Side-chain replacements in a minibinder for an HhH-GPD domain protein

The target is a bacterial HhH-GPD domain-containing protein: MWIPPKSPYDLLQERYWPNDWKILIVCLMLNQTSRKQVEPMIERFFDKWPTASDAAFADEEEMREVVKSLGMYNRRVKTIKNMSNQYLSGFENAKELYGCGKYADDAYRIFMKGDWQDVEPNDQALNKYHDWLKEENNVSV

The starting binder is: MRRLFAGLSEREAERFFRRMVEHAAVAVVFDGIDEEEALRRAMRYIGSFGDDEREEFRELFEEEVREFRERLRQ

Co-folded model of the target and the binder:
Amino acid sequence: MWIPPKSPYDLLQERYWPNDWKILIVCLMLNQTSRKQVEPMIERFFDKWPTASDAAFADEEEMREVVKSLGMYNRRVKTIKNMSNQYLSGFENAKELYGCGKYADDAYRIFMKGDWQDVEPNDQALNKYHDWLKEENNVSV
Amino acid sequence: MRRLFAGLSEREAERFFRRMVEHAAVAVVFDGIDEEEALRRAMRYIGSFGDDEREEFRELFEEEVREFRERLRQ
Repeated sequence: MWIPPKSPYDLLQERYWPNDWKILIVCLMLNQTSRKQVEPMIERFFDKWPTASDAAFADEEEMREVVKSLGMYNRRVKTIKNMSNQYLSGFENAKELYGCGKYADDAYRIFMKGDWQDVEPNDQALNKYHDWLKEENNVSV
Repeated sequence: MRRLFAGLSEREAERFFRRMVEHAAVAVVFDGIDEEEALRRAMRYIGSFGDDEREEFRELFEEEVREFRERLRQ
């Protein structure tokens, strides 16, 4: 079982391991936003919808109000519900999931699959974690 | 629900069951959701299936919760 180490950067994704659905939700929320915007609302989101089943069945107006502060909230609600339904149906790579691209796939590989050596993140925060992880494996003796 | 199981092959249905079981068990063990509540939420999603499938889900879910708890003691 792969256990991603805790880094000094304390990425939001680190907080939700091993709940891979929550890690994917965090990636969706961080799309075209900042950690500063997501961090104040993400725990309220999970309090209301703690599982993929809850999100899939969520009342759209209620979810819209919770994600409203991030902008593009009609699109975000659609993306979250579609991704959650696909997640429950099963997948091989996170890129298969609605709204999930390279960023979400890189995070999934690093935090869930553990095949981080071949990952080359474009995202600055994820790249900092990846560089740190590389250093930890080169100097740990 | 009915949409998720209608038209699925046996292999696809089994993969869906495993995903649902794992996700629910993670929520209990790592996120602290009440075991009966997590089961109820999952059953809401698959509730159109017969009693045999629901019983199988409960058994697999309880086993997965136990396995995760044992790993945490490591």

All structures and effects on binding here are computational predictions, not measurements.

Step 1. The starting design is the first incumbent, or best design so far. Its R44 grazes target F57, and its F68 grazes target M1. Is the R44Q, F68L variant predicted to be a poorer binder?

Result: Yes, much poorer. The variant cannot be placed reliably on the target. Such faint contacts do not explain the loss, and neither replacement can be singled out.

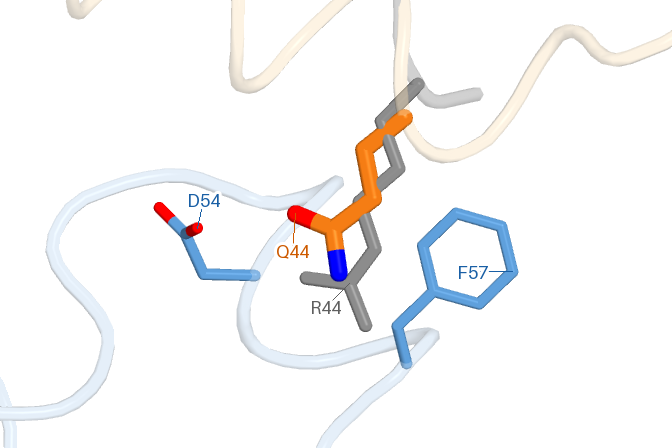
R44Q overlaid on the incumbent's pose near target D54 and F57, with the old side chain gray, the new one orange and target residues blue. These views use one predicted model apiece and draw its polar contacts as dashes; the discussion ignores those that don't recur across predictions.

Step 2. Binder R19 forms a salt bridge with target D20, hydrogen-bonds to Y87 and lies against Y87, L88 and F91. Binder Y45 covers target S53, A56, F57 and L88 and hydrogen-bonds to N85. How would R19L with Y45L change engagement?

Result: Predicted engagement weakens sharply, and no dependable pose emerges. Leucine is shorter than either original side chain and cannot make their hydrogen bonds, so either replacement could be responsible.

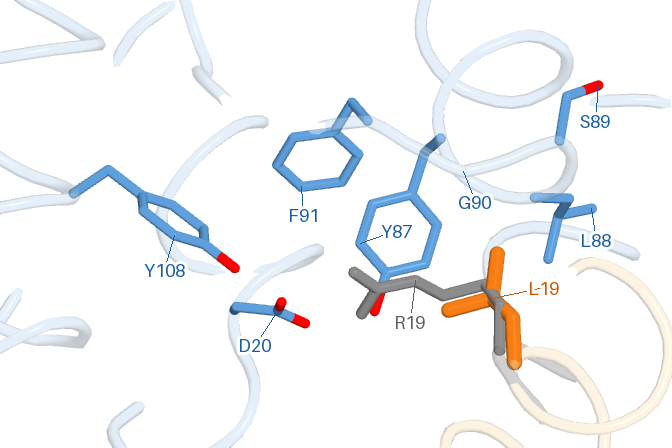
R19L overlaid on the incumbent's pose near target D20, Y87, L88 and F91.

Step 3. Binder F30, in the first helix, rests against target P18. Is binding enhanced by F30Y?

Result: Yes, predicted binding is greatly enhanced, and this variant becomes the incumbent. Y30 still rests on P18, and its hydroxyl has no evident partner. Elsewhere, binder R15 gains target S89, F16 gains N85, and H23 switches a hydrogen bond from Y87 to N19, while binder R19 loses target F91 and the D20 salt bridge. The benefit may come from a subtle reseating of the helix.

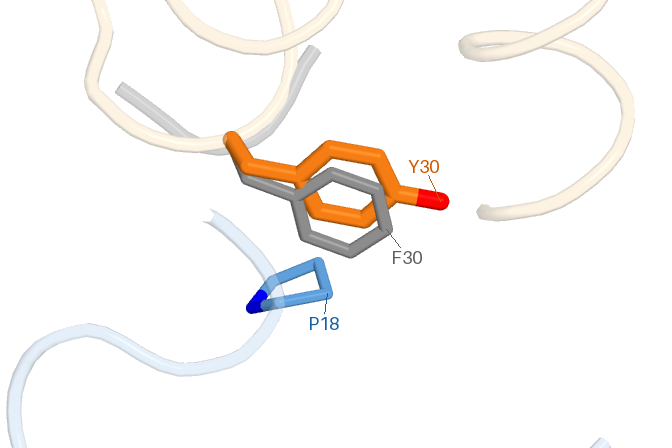
F30Y beside target P18.

Step 4. Binder F5, in a loop, brushes target F57. Binder R41, in the second helix, touches target P50 and forms a salt bridge with D54. Is the F5R, R41E version a better binder than the incumbent?

Result: No, it is predicted to be far poorer, with no trustworthy pose. Glutamate would face the like charge of target D54, a plausible cause, although F5R may contribute.

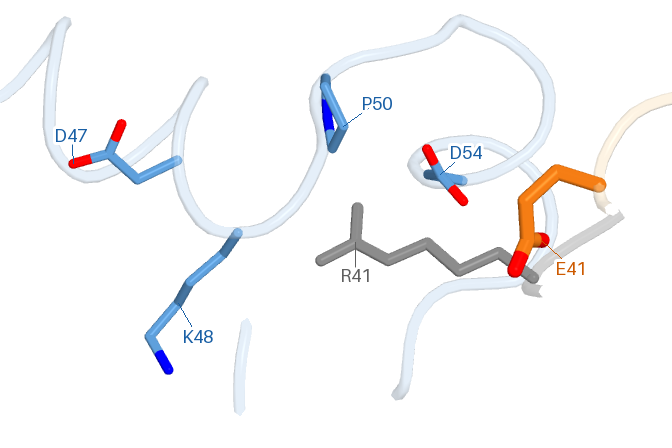
R41E near target D47, K48, P50 and D54.

Step 5. Binder R71, in the third helix, has no lasting contact with the target. Is the R71Y variant a poorer binder than the incumbent?

Result: Yes, far poorer in the prediction, and its placement is uncertain. The contacts offer no explanation, but a position outside the interface is evidently not always free to change.

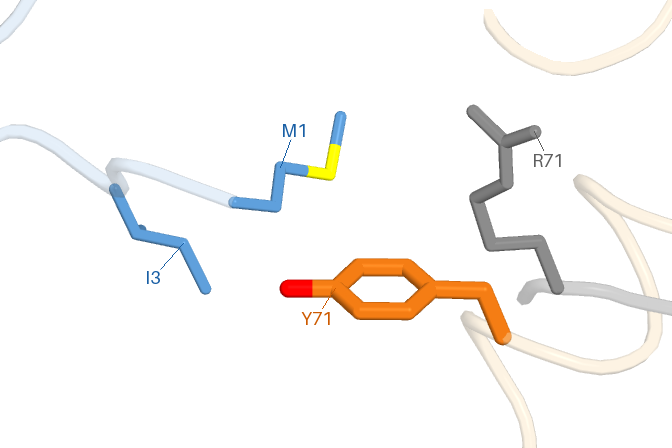
R71Y with target M1 and I3.

Step 6. Binder F16 lies against target F57, N85 and L88, while binder R71 stays clear of the target. How would F16M with R71K change engagement?

Result: Modelled engagement weakens greatly. M16 keeps target L88 and reaches S89 but loses F57 and N85, and K71 makes no regular contact. A flexible methionine may fill this patch less well than a flat ring, though step 5 shows that position 71 can also matter.

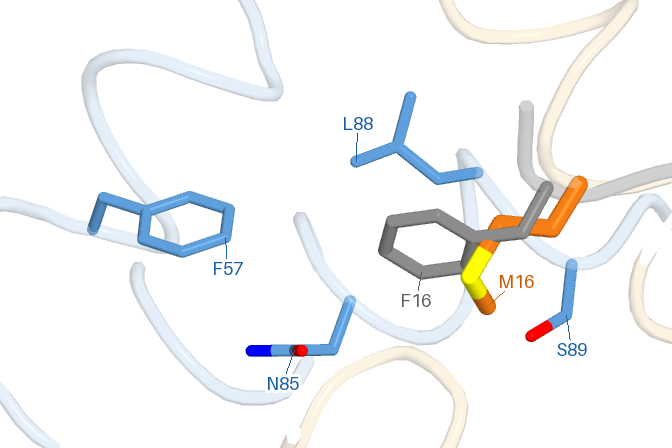
F16M among target F57, N85, L88 and S89.

Step 7. Binder R15 touches target S89, and binder M20 sits against target L88. Is binding enhanced by R15H with M20Q?

Result: No, predicted binding is much diminished, and the variant finds no convincing pose. Glutamine puts a polar amide against the hydrophobic L88, which may be costly, but its effect cannot be separated from that of R15H.

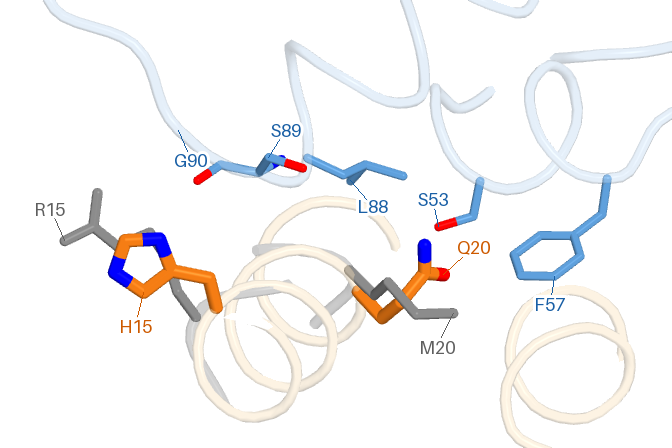
R15H and M20Q overlaid on the incumbent's pose near target S53, F57, L88 and S89.

Step 8. Binder H23 hydrogen-bonds to target N19 and the backbone of A52, and nestles among W21, T51, A52 and Y87. Binder V26 touches target N19. Does H23N with V26L make a better binder than the incumbent?

Result: Yes, it is predicted to be better, and it becomes the incumbent. N23 keeps the bond to the target's A52 backbone and both touches and hydrogen-bonds to Y87, giving up the other histidine contacts. L26 still meets target N19. A compact amide may suit this polar site, or the larger leucine may fit more snugly, so the credit belongs to the pair.

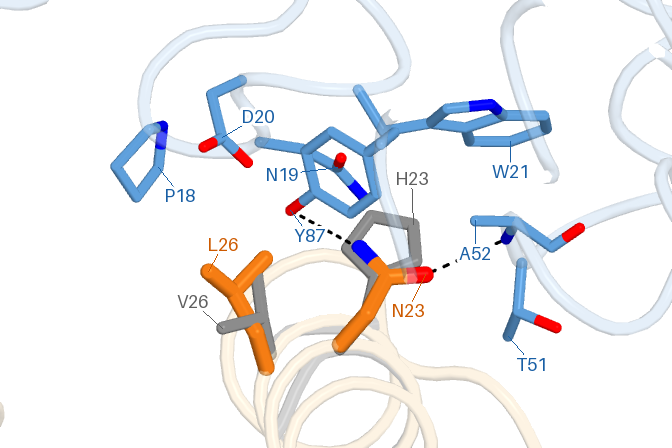
H23N and V26L near target P18, N19, W21, A52 and Y87.

Step 9. Binder R15 now hydrogen-bonds to the backbone of target S89 and touches G90. Binder R19 bonds to the backbone of target Y87 and lies along Y87, L88 and G90. Is the R15Q, R19K variant a poorer binder than the incumbent?

Result: No, it is predicted to be equivalent, and the incumbent stays. Q15 touches target S89, and K19 lies along Y87 and L88. Both backbone hydrogen bonds disappear, so they seem dispensable. Lysine probably serves because it preserves arginine's long stem and positive charge.

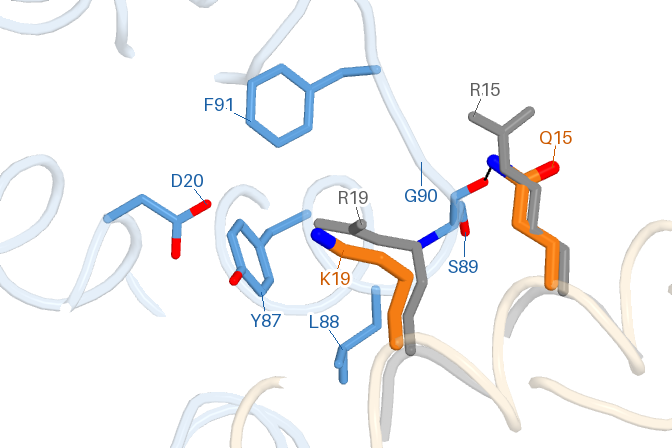
R19K and R15Q near target Y87, L88, S89 and G90.

Step 10. Binder R41 leans on target P50 and D54 and forms a salt bridge with the latter. How would R41Y change engagement?

Result: Computed engagement weakens markedly. Y41 touches target D54, but the salt bridge and the P50 contact are gone, and nearby binder Y45 loses its hold on target S53 and D54. Together with step 4, this suggests that the aspartate needs a positive partner here.

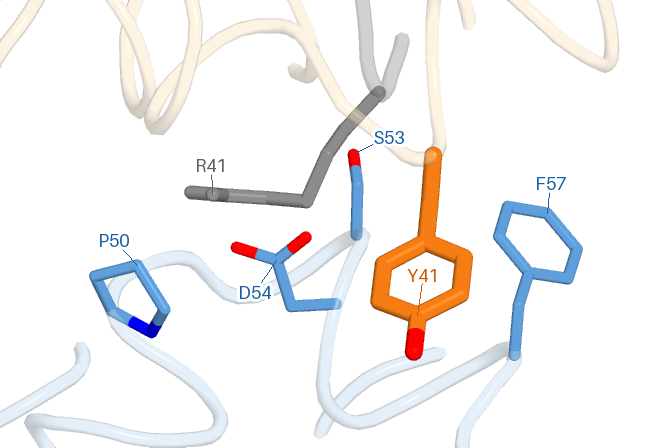
R41Y near target P50, S53, D54 and F57.

Step 11. Binder F5 skims target F57, and binder R15 bonds to the backbone of target S89 and touches G90. Is binding enhanced by F5G with R15Q?

Result: No, predicted binding is essentially unaltered, and neither replacement is kept. G5 has no persistent contact, while Q15 maintains the S89 backbone bond. Binder M20 gains target S53, and binder R41 loses P50. Neither the ring at position 5 nor the charge at position 15 appears essential.

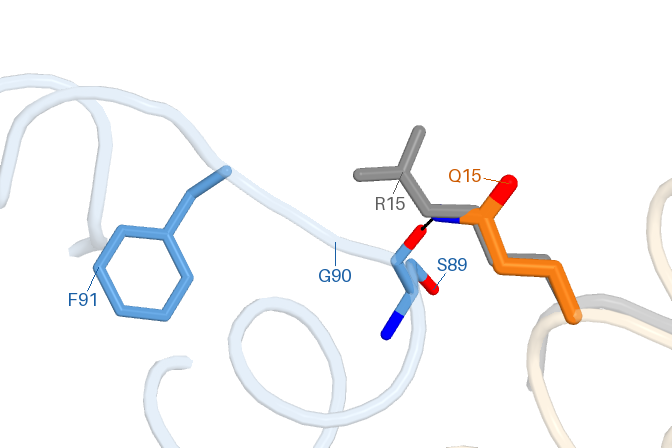
R15Q beside target S89, G90 and F91.

Step 12. Binder L26 touches target N19. Binder Y45 spreads over target S53, D54 and F57 and hydrogen-bonds to D54. Is the L26W, Y45K version a better binder than the incumbent?

Result: No, it is predicted to be much poorer and has no reliable pose. Lysine could in principle pair with target D54 but lacks tyrosine's broad face, and tryptophan may be too bulky beside N19. Either could account for the loss.

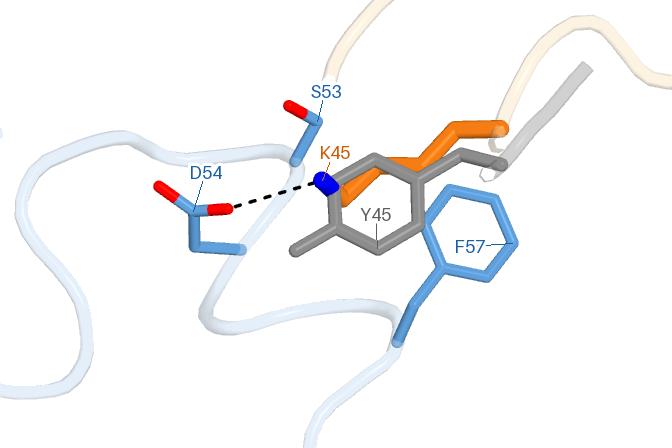
Y45K near target S53, D54 and F57.

Step 13. Binder R19 runs along target Y87, L88 and G90, bonding to the Y87 backbone, and binder A24 just reaches target T51. Is the R19E, A24E variant a poorer binder than the incumbent?

Result: Yes, far poorer by prediction, with no settled placement. Glutamate at position 19 cannot donate a hydrogen bond and brings negative charge near target D20. At position 24 it adds bulk and charge where only a methyl group sat, so both are suspects.

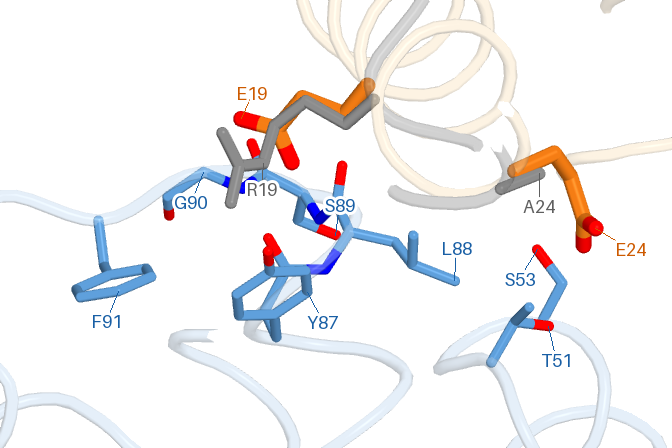
R19E and A24E overlaid on the incumbent's pose near target T51, S53, Y87 and L88.

Step 14. Binder M20 contacts target L88, and binder Y45 covers target S53, D54 and F57, with a hydrogen bond to D54. How would M20F with Y45W change engagement?

Result: Predicted engagement weakens considerably. F20 meets target S53 instead of L88, and W45 retains only F57. Binder R41 gains a hydrogen bond to the backbone of target K48, which does not compensate. The larger rings may disturb the fit, with their separate shares unknown.

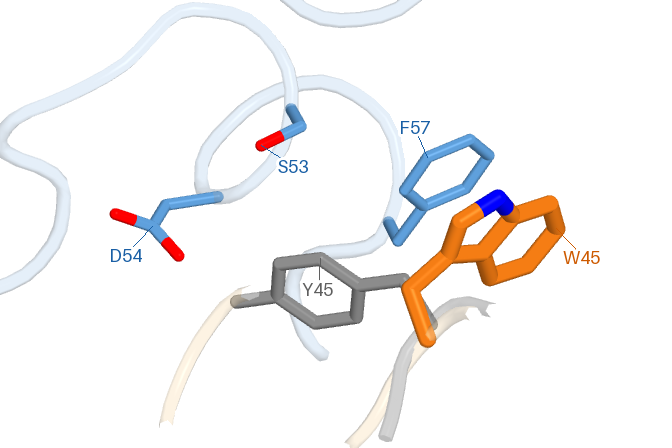
Y45W near target S53, D54 and F57.

Step 15. Binder F5 lightly touches target F57, and binder R19 holds the Y87 backbone while lying along target Y87, L88 and G90. Is binding enhanced by F5A with R19Q?

Result: No, modelled binding is severely diminished, and no credible pose is found. Since position 5 tolerates glycine in step 11, R19Q is the likelier cause. Glutamine lacks the reach and positive charge shared by arginine and lysine.

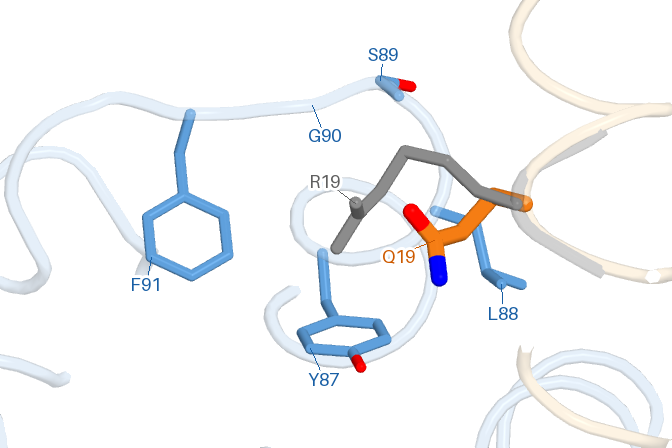
R19Q overlaid on the incumbent's pose near target Y87, L88 and G90.

Step 16. Binder R2, in the opening loop, makes no sustained contact with the target. Does R2K give a better binder than the incumbent?

Result: No, the two are predicted to be on par, and the incumbent stays. K2 also remains off the target, and conserving the charge there probably changes little.

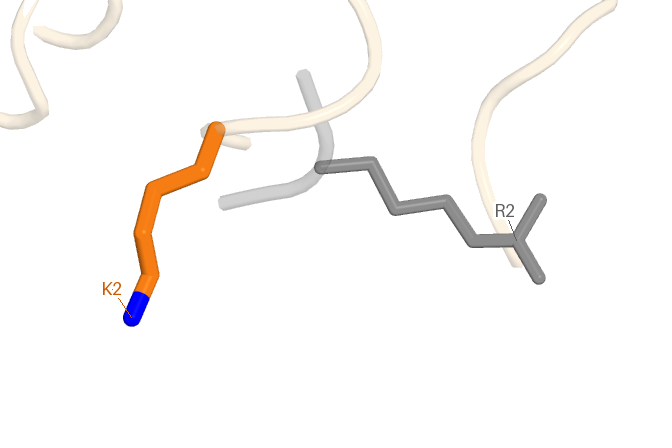
R2K, with no target residue close enough to draw.

Step 17. Binder R3 has no consistent target contact, while binder R15 bonds to the backbone of target S89 and touches G90. Is the R3D, R15I variant a poorer binder than the incumbent?

Result: No, it is predicted to be better, and it becomes the incumbent. D3 stays off the target, and I15 only brushes target L88, S89 and G90. Binder F16 loses target N85, and binder R41 loses P50. The contacts do not explain the gain, which could come from either replacement or both.

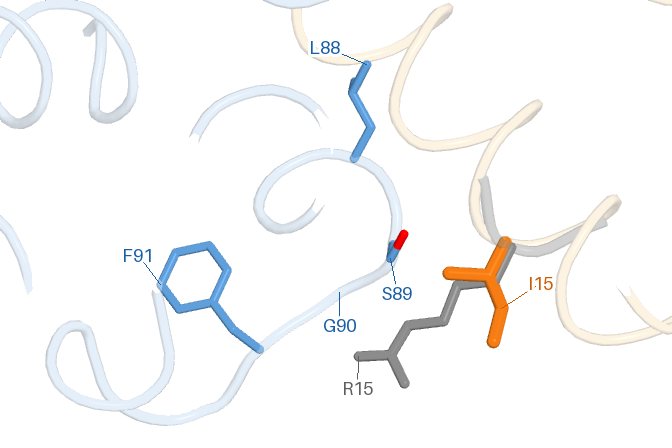
R15I near target L88, S89, G90 and F91.

Step 18. Binder L4 lies against target A56 and F57. Binder N23 hydrogen-bonds to the target's A52 backbone and to Y87, which it also touches. How would L4Y with N23L change engagement?

Result: Predicted engagement weakens drastically, leaving no dependable pose. Leucine resembles asparagine in size but cannot make its hydrogen bonds, a likely cost. Tyrosine at position 4 may also crowd the target.

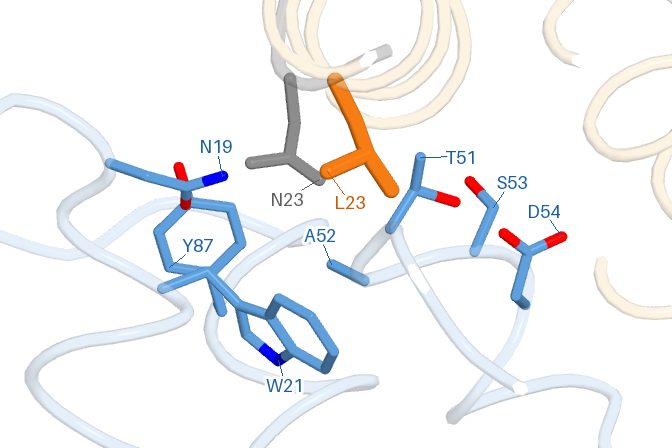
N23L overlaid on the incumbent's pose near target W21, T51, A52 and Y87.

The best design overall comes from step 17 and carries R3D, R15I, H23N, V26L and F30Y. It is predicted to bind far better than the starting design, with a confidently modelled interface: MRDLFAGLSEREAEIFFRRMVENAALAVVYDGIDEEEALRRAMRYIGSFGDDEREEFRELFEEEVREFRERLRQ

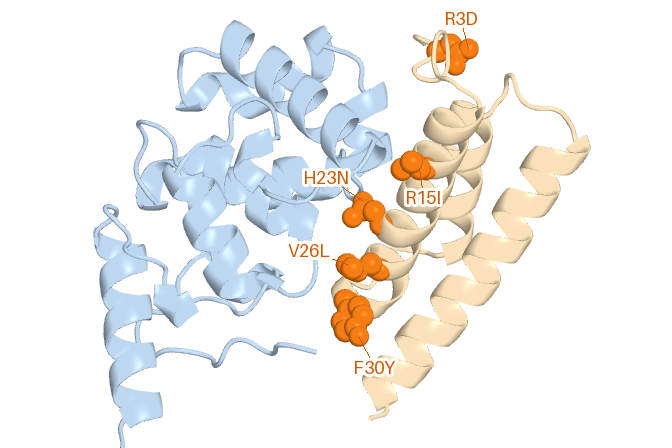
The whole final complex, with the target pale blue, the binder pale orange and the side chains that differ from the start as orange spheres.

Along the binder's first helix, the predictions favor F16 and M20 as hydrophobic partners for target L88, and a long, positive side chain at position 19 against target Y87 and L88. Position 23 appears to need a hydrogen-bonding residue for the target's A52 backbone and Y87, with asparagine favored in combination with L26 beside target P18 and N19. Tyrosine at position 30, against target P18, gives the clearest single gain.

In the second helix, the predictions favor R41 and Y45 as partners for target D54, with the tyrosine also covering S53 and F57. Binder D31 pairs with target K22 and hydrogen-bonds to N19, I33 meets target P50, and binder M1 and L4 lie against target F57, though none of these is tested alone. Binder positions 2, 5 and 15 accept some variation.

The predictions argue most directly against tyrosine at binder positions 41 and 71. Paired replacements also caution against a negative charge at 41, a shorter neutral or acidic residue at 19, a nonpolar residue at 23, and replacing F16, M20 or Y45.